Student: The site on this ASCH domain-containing protein from a Clostridiaceae bacterium is mostly strands, with greasy side chains lying among charged ones. How does a nanobody cover the former while accommodating the latter?
The target sequence: MIFDIKRWKQWRKSKPSEKETSKVYNSLKENPVLLSRLNGRQVKYVSLRKGMESSETIIGKDGVINVIDDTEIVILCNTKVVFRHRLDRLKADELMSLAGVNLRYKDEVTGEDMTVIAYYKYYRQ
The starting nanobody: QVQLVESGGGLVQAGGSLRLSCAASGSSIRRKIMGWYRQAPGKQRELVAAILSPTLKIYADSVKGRFTISRDNAKNTVYLQMNSLKPGDTAVYYCNLRHIDGVSVEEYWGQGTQVTVSS

A model of the two together, with the target as the first chain:
Amino acid sequence: MIFDIKRWKQWRKSKPSEKETSKVYNSLKENPVLLSRLNGRQVKYVSLRKGMESSETIIGKDGVINVIDDTEIVILCNTKVVFRHRLDRLKADELMSLAGVNLRYKDEVTGEDMTVIAYYKYYRQ
Amino acid sequence: QVQLVESGGGLVQAGGSLRLSCAASGSSIRRKIMGWYRQAPGKQRELVAAILSPTLKIYADSVKGRFTISRDNAKNTVYLQMNSLKPGDTAVYYCNLRHIDGVSVEEYWGQGTQVTVSS
């Protein structure tokens, strides 16, 4: 049997892009679908990345994402609040793996760009 | 400038009830995380209850079903209703005000009020 590498390469190049189904939002407040998926979501750990740093620091484990009054998001690890931010000044995008969410904001005191990454505890395919 | 003043502590028999109050000044309690902590002699201070919103309250397992935290924003006051008190609830109770923005925390403590539960 002769393998047709030319046909296989053409099939690979013709795969449709998934970019056409994605929406870009200015803030998490404007994305009710993502908000619905985040509210009540269990996370195995939460990390913080400051500015352009490549390293992450774990700031909490075994947490839950809470959306309060459609105005704020809170991440609660056991009895400790490790993150709280208003939705209308928070950008969010899920990881390409869908294993977590990036929560991006500017620190109002320092002006620093901040990324909080919440890694989902349970991922169902 | 932020001050938290607790009141309502005292001596009570087991099975009894007390209501603690924490009056805040120098800061509004609106959108703050208000909490009650307690510390018995020789033990570490522990969370008893916290209120983040009308729908999001946190309780230590040892007080669930017996204690209720509430807030009155107009009076700038937070309350802890303590029912079915046990000798193990004996401690100094501290009011806590926490402002969290992103991952940054600003925190204030009251001076504490003694609660003693006799058998």

Tutor: We can take it variant by variant, numbering each chain sequentially. Every structure and every effect on binding here is a computed prediction, with nothing measured.

Student: The binder's Ile100, in CDR3, rests against the target's Val81 and Arg84. Is complex formation favoured or disfavoured by I100F?

Tutor: Strongly disfavoured, in the prediction. No reliable pose emerges, so there are no contacts to explain why.

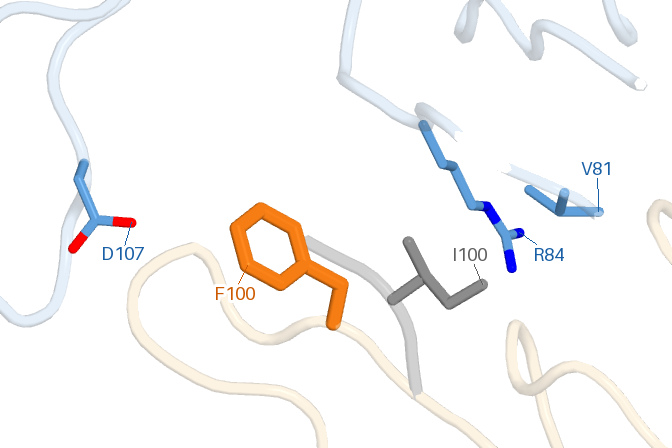
Close-up of I100F by Val81, Arg84 and Asp107, with the old side chain gray, the new one orange and target residues blue. Dashes in these pictures mark polar contacts in a single prediction; a bond that most other predictions lack is treated as absent in the text.

Student: The binder's Asp101 sits near the target's like-charged Glu108, while its Val105 and Glu106 make no lasting contact. What's the verdict on I100F + D101Y + V105S + E106Y?

Tutor: Favourable: predicted binding improves, and this becomes the running best. Phe100 spreads over the target's Val81, Val82, Phe83 and Arg84. Tyr101 hydrogen bonds to the target's His85 and lies against it and Glu108, while the other two replacements stay unengaged. Relieving the repulsion may help, but the credit belongs to the group. Evidently the effect of Phe100 depends on its company.

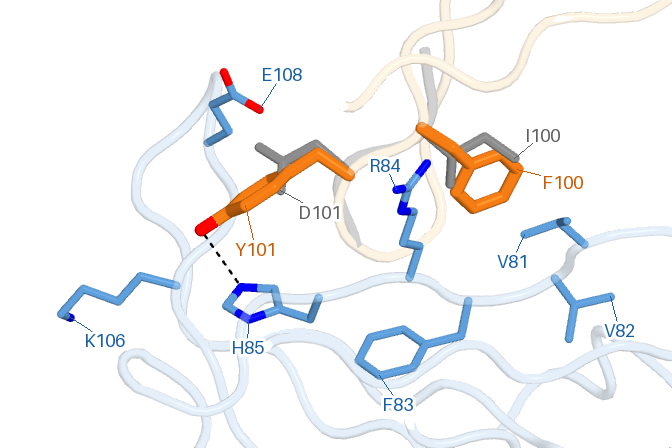
I100F + D101Y with the target's Val81, Phe83, Arg84, His85 and Glu108.

Student: With Phe100 covering that stretch of target strand, does F100Y reduce the binder's affinity?

Tutor: Yes, it is predicted to. Tyr100 hydrogen bonds to the backbone of the target's Val81 but loses Val82 and Phe83. The new bond may not repay the lost packing and the cost of taking a hydroxyl out of water.

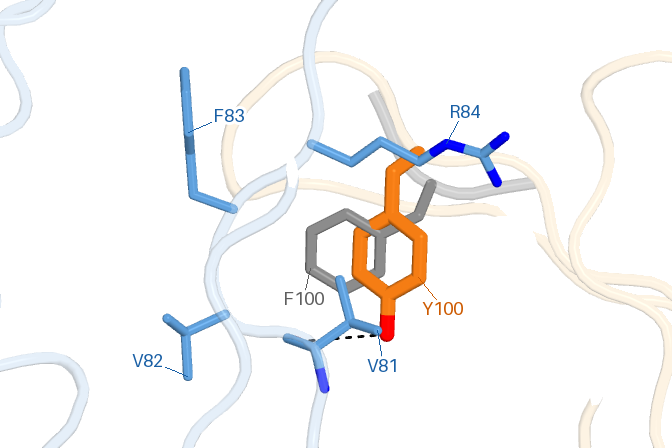
F100Y beside the target's Val81, Val82, Phe83 and Arg84.

Student: The binder's Arg30 has no steady partner, and its Ile58 touches the target's Leu76 and Thr79. Is complex formation favoured by R30S + I58V + F100W + Y101S, which also alters both rings we just discussed?

Tutor: It is computed to be heavily disfavoured, with no trustworthy pose. Tryptophan adds bulk while valine and serine remove packing surface, but I can't separate their effects.

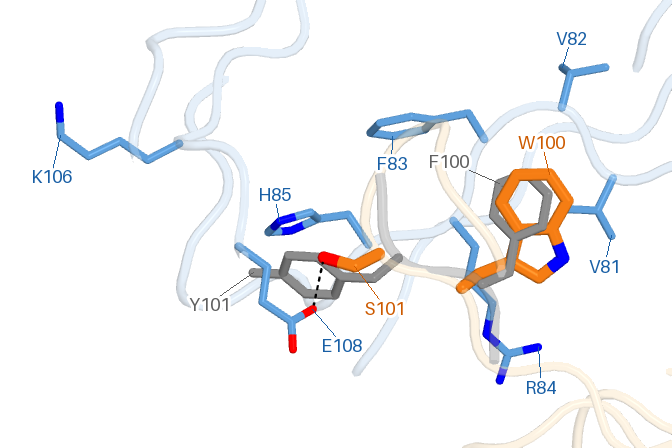
F100W + Y101S near the target's Val81, Arg84, His85 and Glu108.

Student: Ser53, in the binder's CDR2, only grazes the target's Ile68 and Asp69. What's the verdict on S53K?

Tutor: Unfavourable, with much weaker predicted binding. Lys53 leans on Ile68 without pairing with Asp69, though the binder's Arg31 gains a salt bridge to the target's Glu72. Perhaps a long side chain fits poorly here.

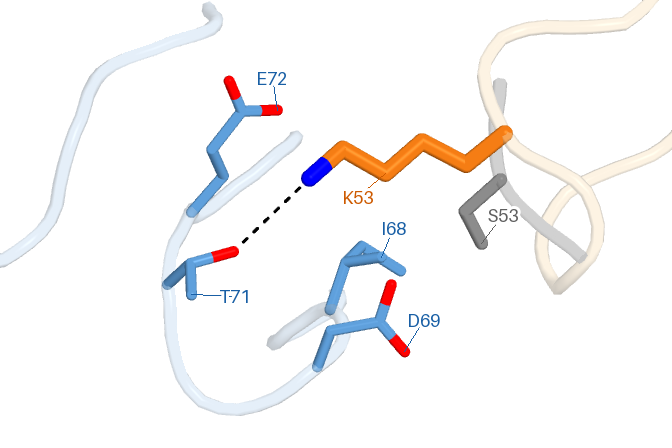
S53K next to the target's Ile68, Asp69 and Glu72.

Student: The binder's Arg31, in CDR1, has a backbone hydrogen bond with the target's Arg84 but sits near the positive Arg86. Does R31K + I58L + F100Y reduce affinity?

Tutor: Yes, sharply, by the prediction. Lys31 hardly reaches Arg84, Leu58 keeps the target's Leu76 and Thr79, and Tyr100 again gives up packing for a hydrogen bond. F100Y is unfavourable alone, and the other two fail to rescue it.

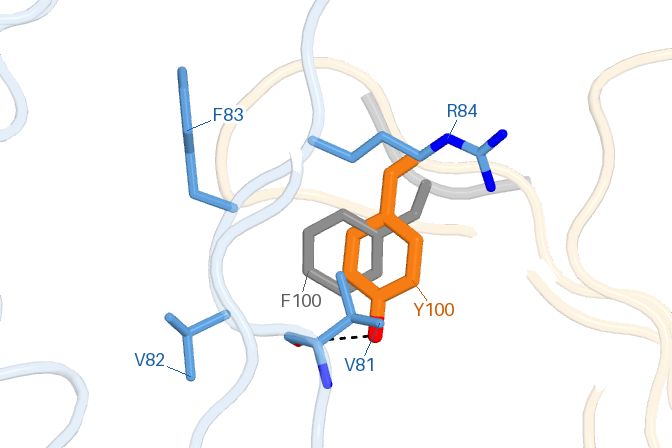
F100Y among the target's Val81, Val82, Phe83 and Arg84.

Student: The binder's Ser104 just brushes the target's Asp107. Is complex formation favoured or disfavoured by S104Y?

Tutor: Favoured, as modelled, making this the running best. Tyr104 hydrogen bonds to the target's Lys50, plausibly because it carries its hydroxyl farther than serine can. The binder's Tyr101 also settles against the target's Arg84 and bonds to the backbone of Arg86.

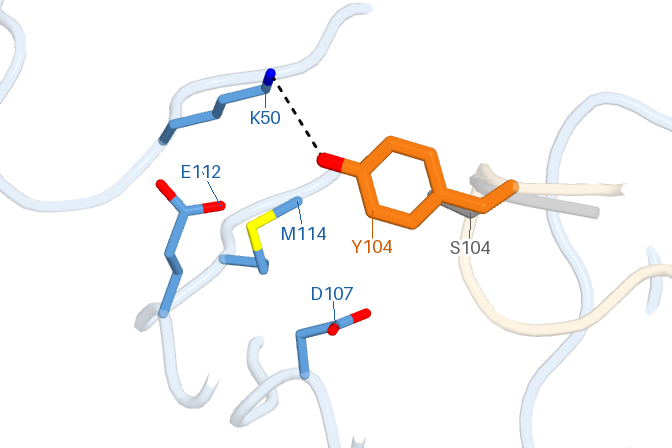
S104Y with the target's Lys50, Asp107 and Met114.

Student: So Tyr101 now lies along the target's Arg84, His85 and Arg86. What's the verdict on Y101N?

Tutor: Unfavourable: binding is expected to weaken. Asn101 only skims the target's Asp107, Glu108 and Val109. Since asparagine is also neutral and can hydrogen bond, the loss suggests that the ring's size and flat surface matter.

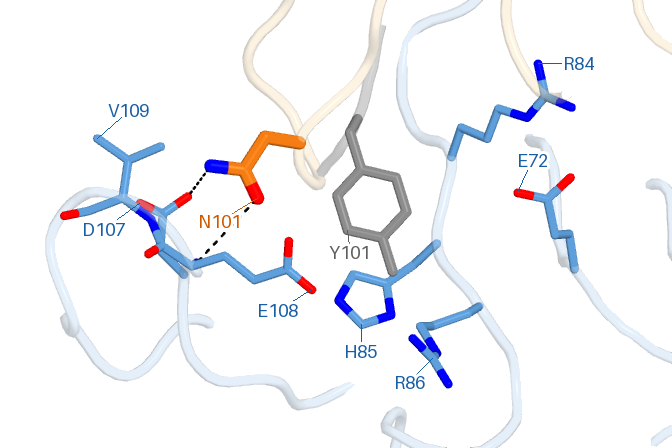
Y101N near the target's Arg84, His85, Arg86 and Glu108.

Student: The binder's Ile33, in CDR1, contacts the target's Val81. Does I33T reduce affinity?

Tutor: No, it raises predicted affinity, and we carry it forward. Thr33 hydrogen bonds to the target's Arg84, and the binder's Leu52 gains a backbone bond to that residue as Arg31 loses its own. Threonine keeps isoleucine's branched shape while offering a hydroxyl, which probably suits a spot beside an arginine.

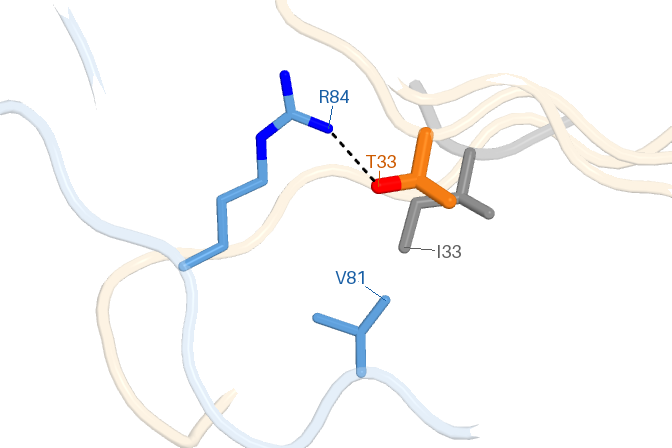
I33T beside the target's Val81 and Arg84.

Student: Now the binder's Arg31 touches the target's Glu72, Gly102 bonds backbone to backbone with Arg84, and Tyr104 reaches Lys50 and Met114. Is complex formation favoured by R31N + G102T + Y104V?

Tutor: The prediction strongly disfavours it and offers no dependable pose. Valine cannot make tyrosine's hydrogen bond, and threonine may disturb the backbone pairing, but neither is tested alone here.

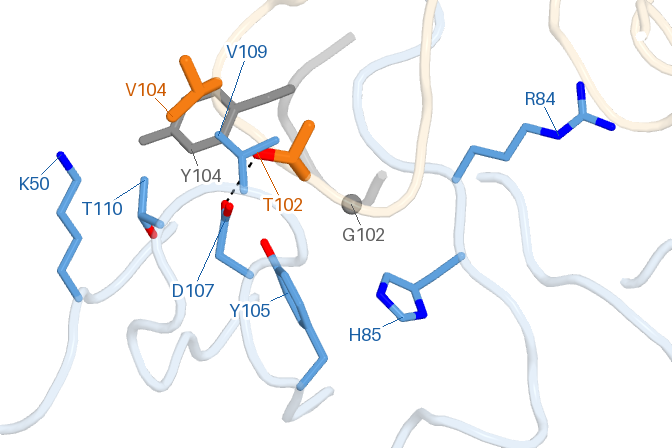
G102T + Y104V with the target's Lys50, Arg84 and Tyr105.

Student: The binder's Lys32 grazes the target's Arg84, Leu52 covers Val74 and Val81, and Ile58 still meets Leu76 and Thr79. Its Val103 touches the target's Leu48 and makes a backbone bond with Tyr105. What's the verdict on K32Y + L52W + I58H + V103Y?

Tutor: Very unfavourable for predicted binding, with no credible pose. Putting rings where aliphatic side chains already fit could overcrowd the interface, though the culprit is unclear.

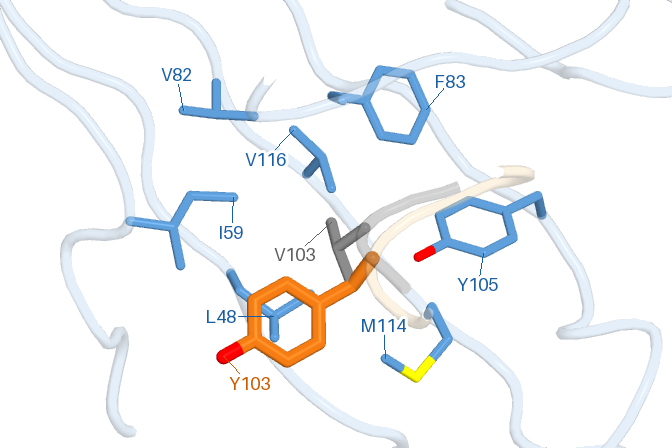
V103Y near the target's Leu48, Ile59 and Tyr105.

Student: Does G102L alone, at the glycine paired with the target's Arg84, reduce affinity?

Tutor: Yes, the computed drop is large, and the pose becomes uncertain. Glycine needs little room and can adopt backbone angles that other residues resist. Either property could matter for this close pairing.

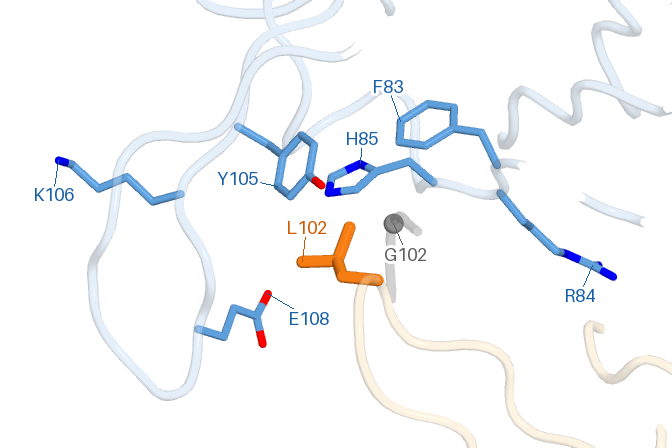
G102L by the target's Phe83, Arg84, His85 and Tyr105.

Student: The binder's Leu56 lies on the target's Asn66, Ile68 and Leu76, and its Thr33 bonds to Arg84. Is complex formation favoured by T33E + L56K + G102M + V103Y?

Tutor: It is predicted to be strongly disfavoured, without a settled pose. Glutamate might in principle pair with Arg84, but this variant also puts a charge on a largely greasy patch and removes the glycine, so their effects are confounded.

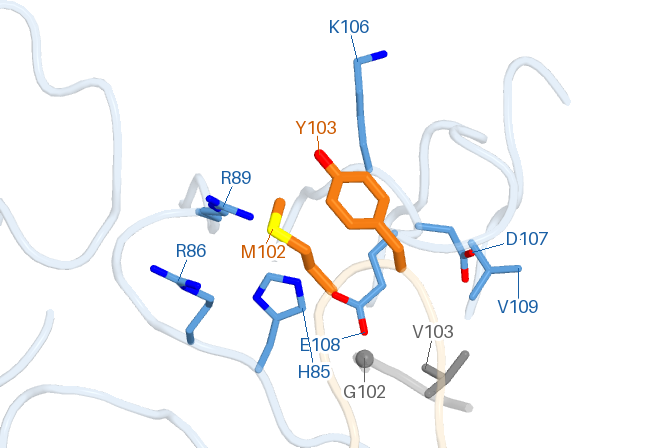
V103Y + G102M with the target's His85, Lys106, Asp107 and Glu108.

Student: The binder's Ser53 now rests on the target's Ile68, and Phe100 on Val81 and Arg84, with Arg31 and Leu56 placed as before. What's the verdict on R31L + S53V + L56G + F100R?

Tutor: Unfavourable, with far weaker modelled binding and no convincing pose. Gly56 has no side chain to pack, and Arg100 could repel the target's Arg84. Both are only possible causes.

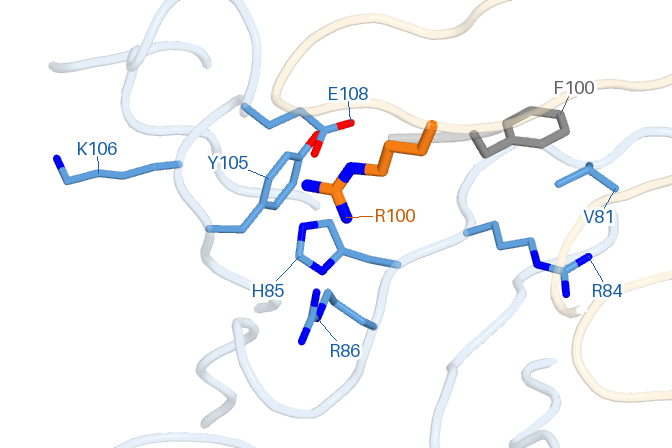
F100R near the target's Val81, Arg84 and Arg86.

Student: In the running best, Tyr101 sits against the target's Asp107, Glu108 and Val109. Does K32H + I58T + Y101D + V103T reduce affinity?

Tutor: Yes, greatly, according to the prediction, and no firm pose results. Asp101 would return a negative charge to an acidic neighbourhood, and the threonines make greasy contacts more polar. The blame may be shared.

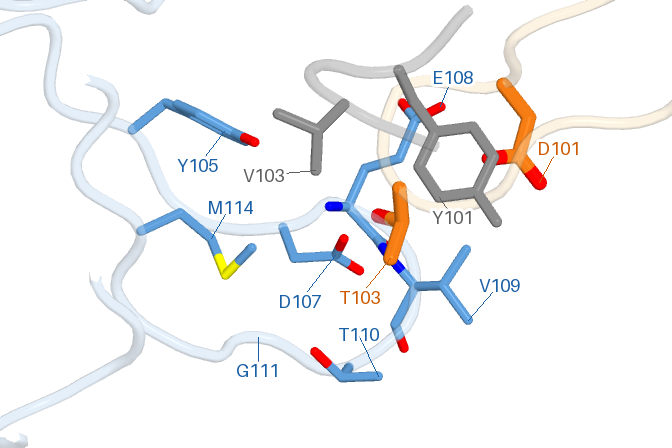
V103T + Y101D with the target's Tyr105, Asp107, Glu108 and Val109.

Student: The binder's Pro54 and His99 only brush the target's Asp69 and Glu108 respectively, and its Arg98 has no steady contact. Is complex formation favoured or disfavoured by P54E + R98K + H99D?

Tutor: Favoured in the prediction, so this becomes the running best. None of the new residues holds a steady target contact, so the contacts don't explain the gain. An effect on loop shape is conceivable.

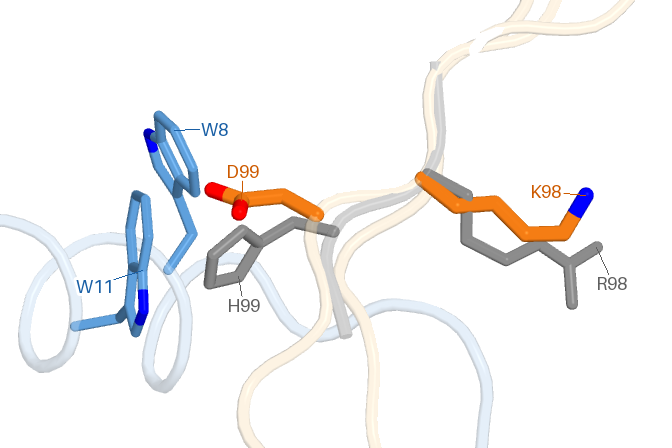
H99D + R98K, with the target's Trp8 and Trp11 drawn.

Student: Ser53 still touches the target's Ile68. What's the verdict on S53L?

Tutor: Unfavourable, with a large predicted loss. Leu53 reaches the target's Ile68 and Val74, but the binder's Leu52 loses Val74 and Thr33 loses its bond to Arg84. Lysine fares badly here too, so extra bulk, charged or greasy, seems to unsettle its neighbours.

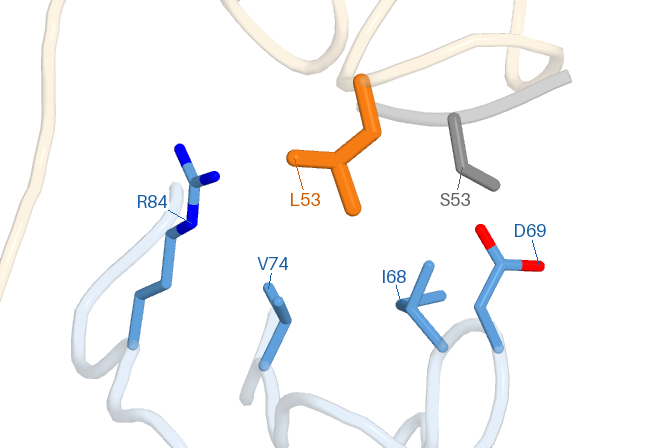
S53L among the target's Ile68, Asp69, Val74 and Arg84.

Student: Gly102 still pairs with the backbone of the target's Arg84. Does G102V reduce affinity?

Tutor: Yes, predicted affinity falls steeply. The pose shifts, and Val102 leans on the target's Tyr105 in place of that pairing. The binder's Val103 also loses its backbone bond to Tyr105. As with leucine, a side chain here appears to obstruct the backbone's approach.

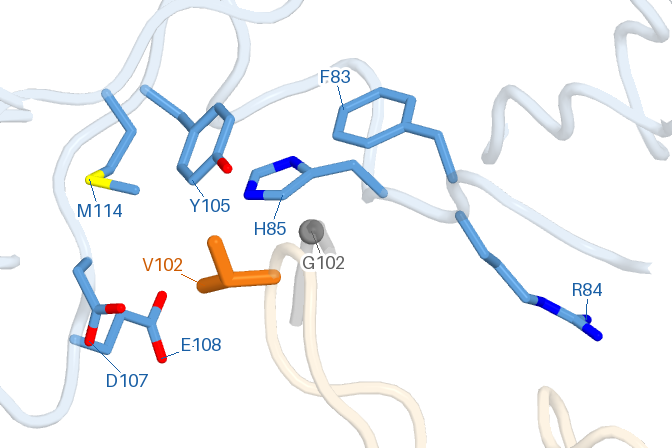
G102V with the target's Phe83, Arg84 and Tyr105.

Student: Which design comes out best overall?

Tutor: The one carrying I33T + P54E + R98K + H99D + I100F + D101Y + S104Y + V105S + E106Y. It is predicted to bind far better than the start, with a confidently modelled interface.
Its sequence: QVQLVESGGGLVQAGGSLRLSCAASGSSIRRKTMGWYRQAPGKQRELVAAILSETLKIYADSVKGRFTISRDNAKNTVYLQMNSLKPGDTAVYYCNLKDFYGVYSYEYWGQGTQVTVSS

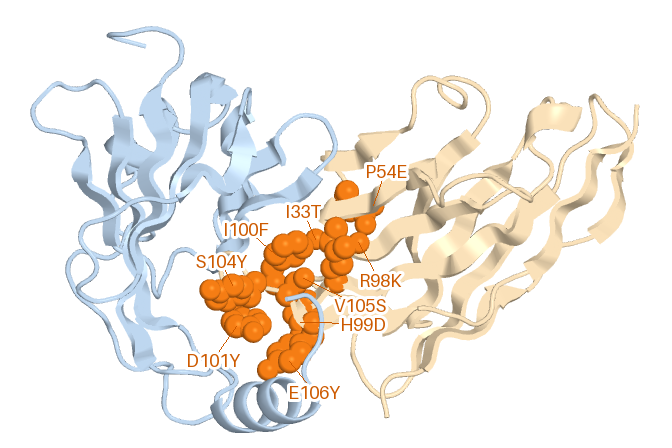
The whole final complex, with the target pale blue, the binder pale orange and side chains that differ from the start as orange spheres.

Student: So what does this target want from a binder?

Tutor: The predictions favour hydrogen bonds around the target's Arg84, from a small hydroxyl side chain at binder position 33 and the backbones of Leu52 and Gly102. They favour phenylalanine at 100 over the target's Val81, though only with its accompanying replacements, and tyrosine at 101 along the acidic Asp107 and Glu108. Tyrosine at 104 also helps, although its bond to the target's Lys50 does not persist in the final model.

The binder's Leu52, Leu56, Ile58 and Val103 cover the greasy target surface, including Val74, Ile68, Leu76 and Leu48. Keeping them aliphatic looks prudent, though none is varied alone. The predictions argue against a side chain at 102, bulk at 53, an added hydroxyl at 100, and a small polar or acidic residue at 101.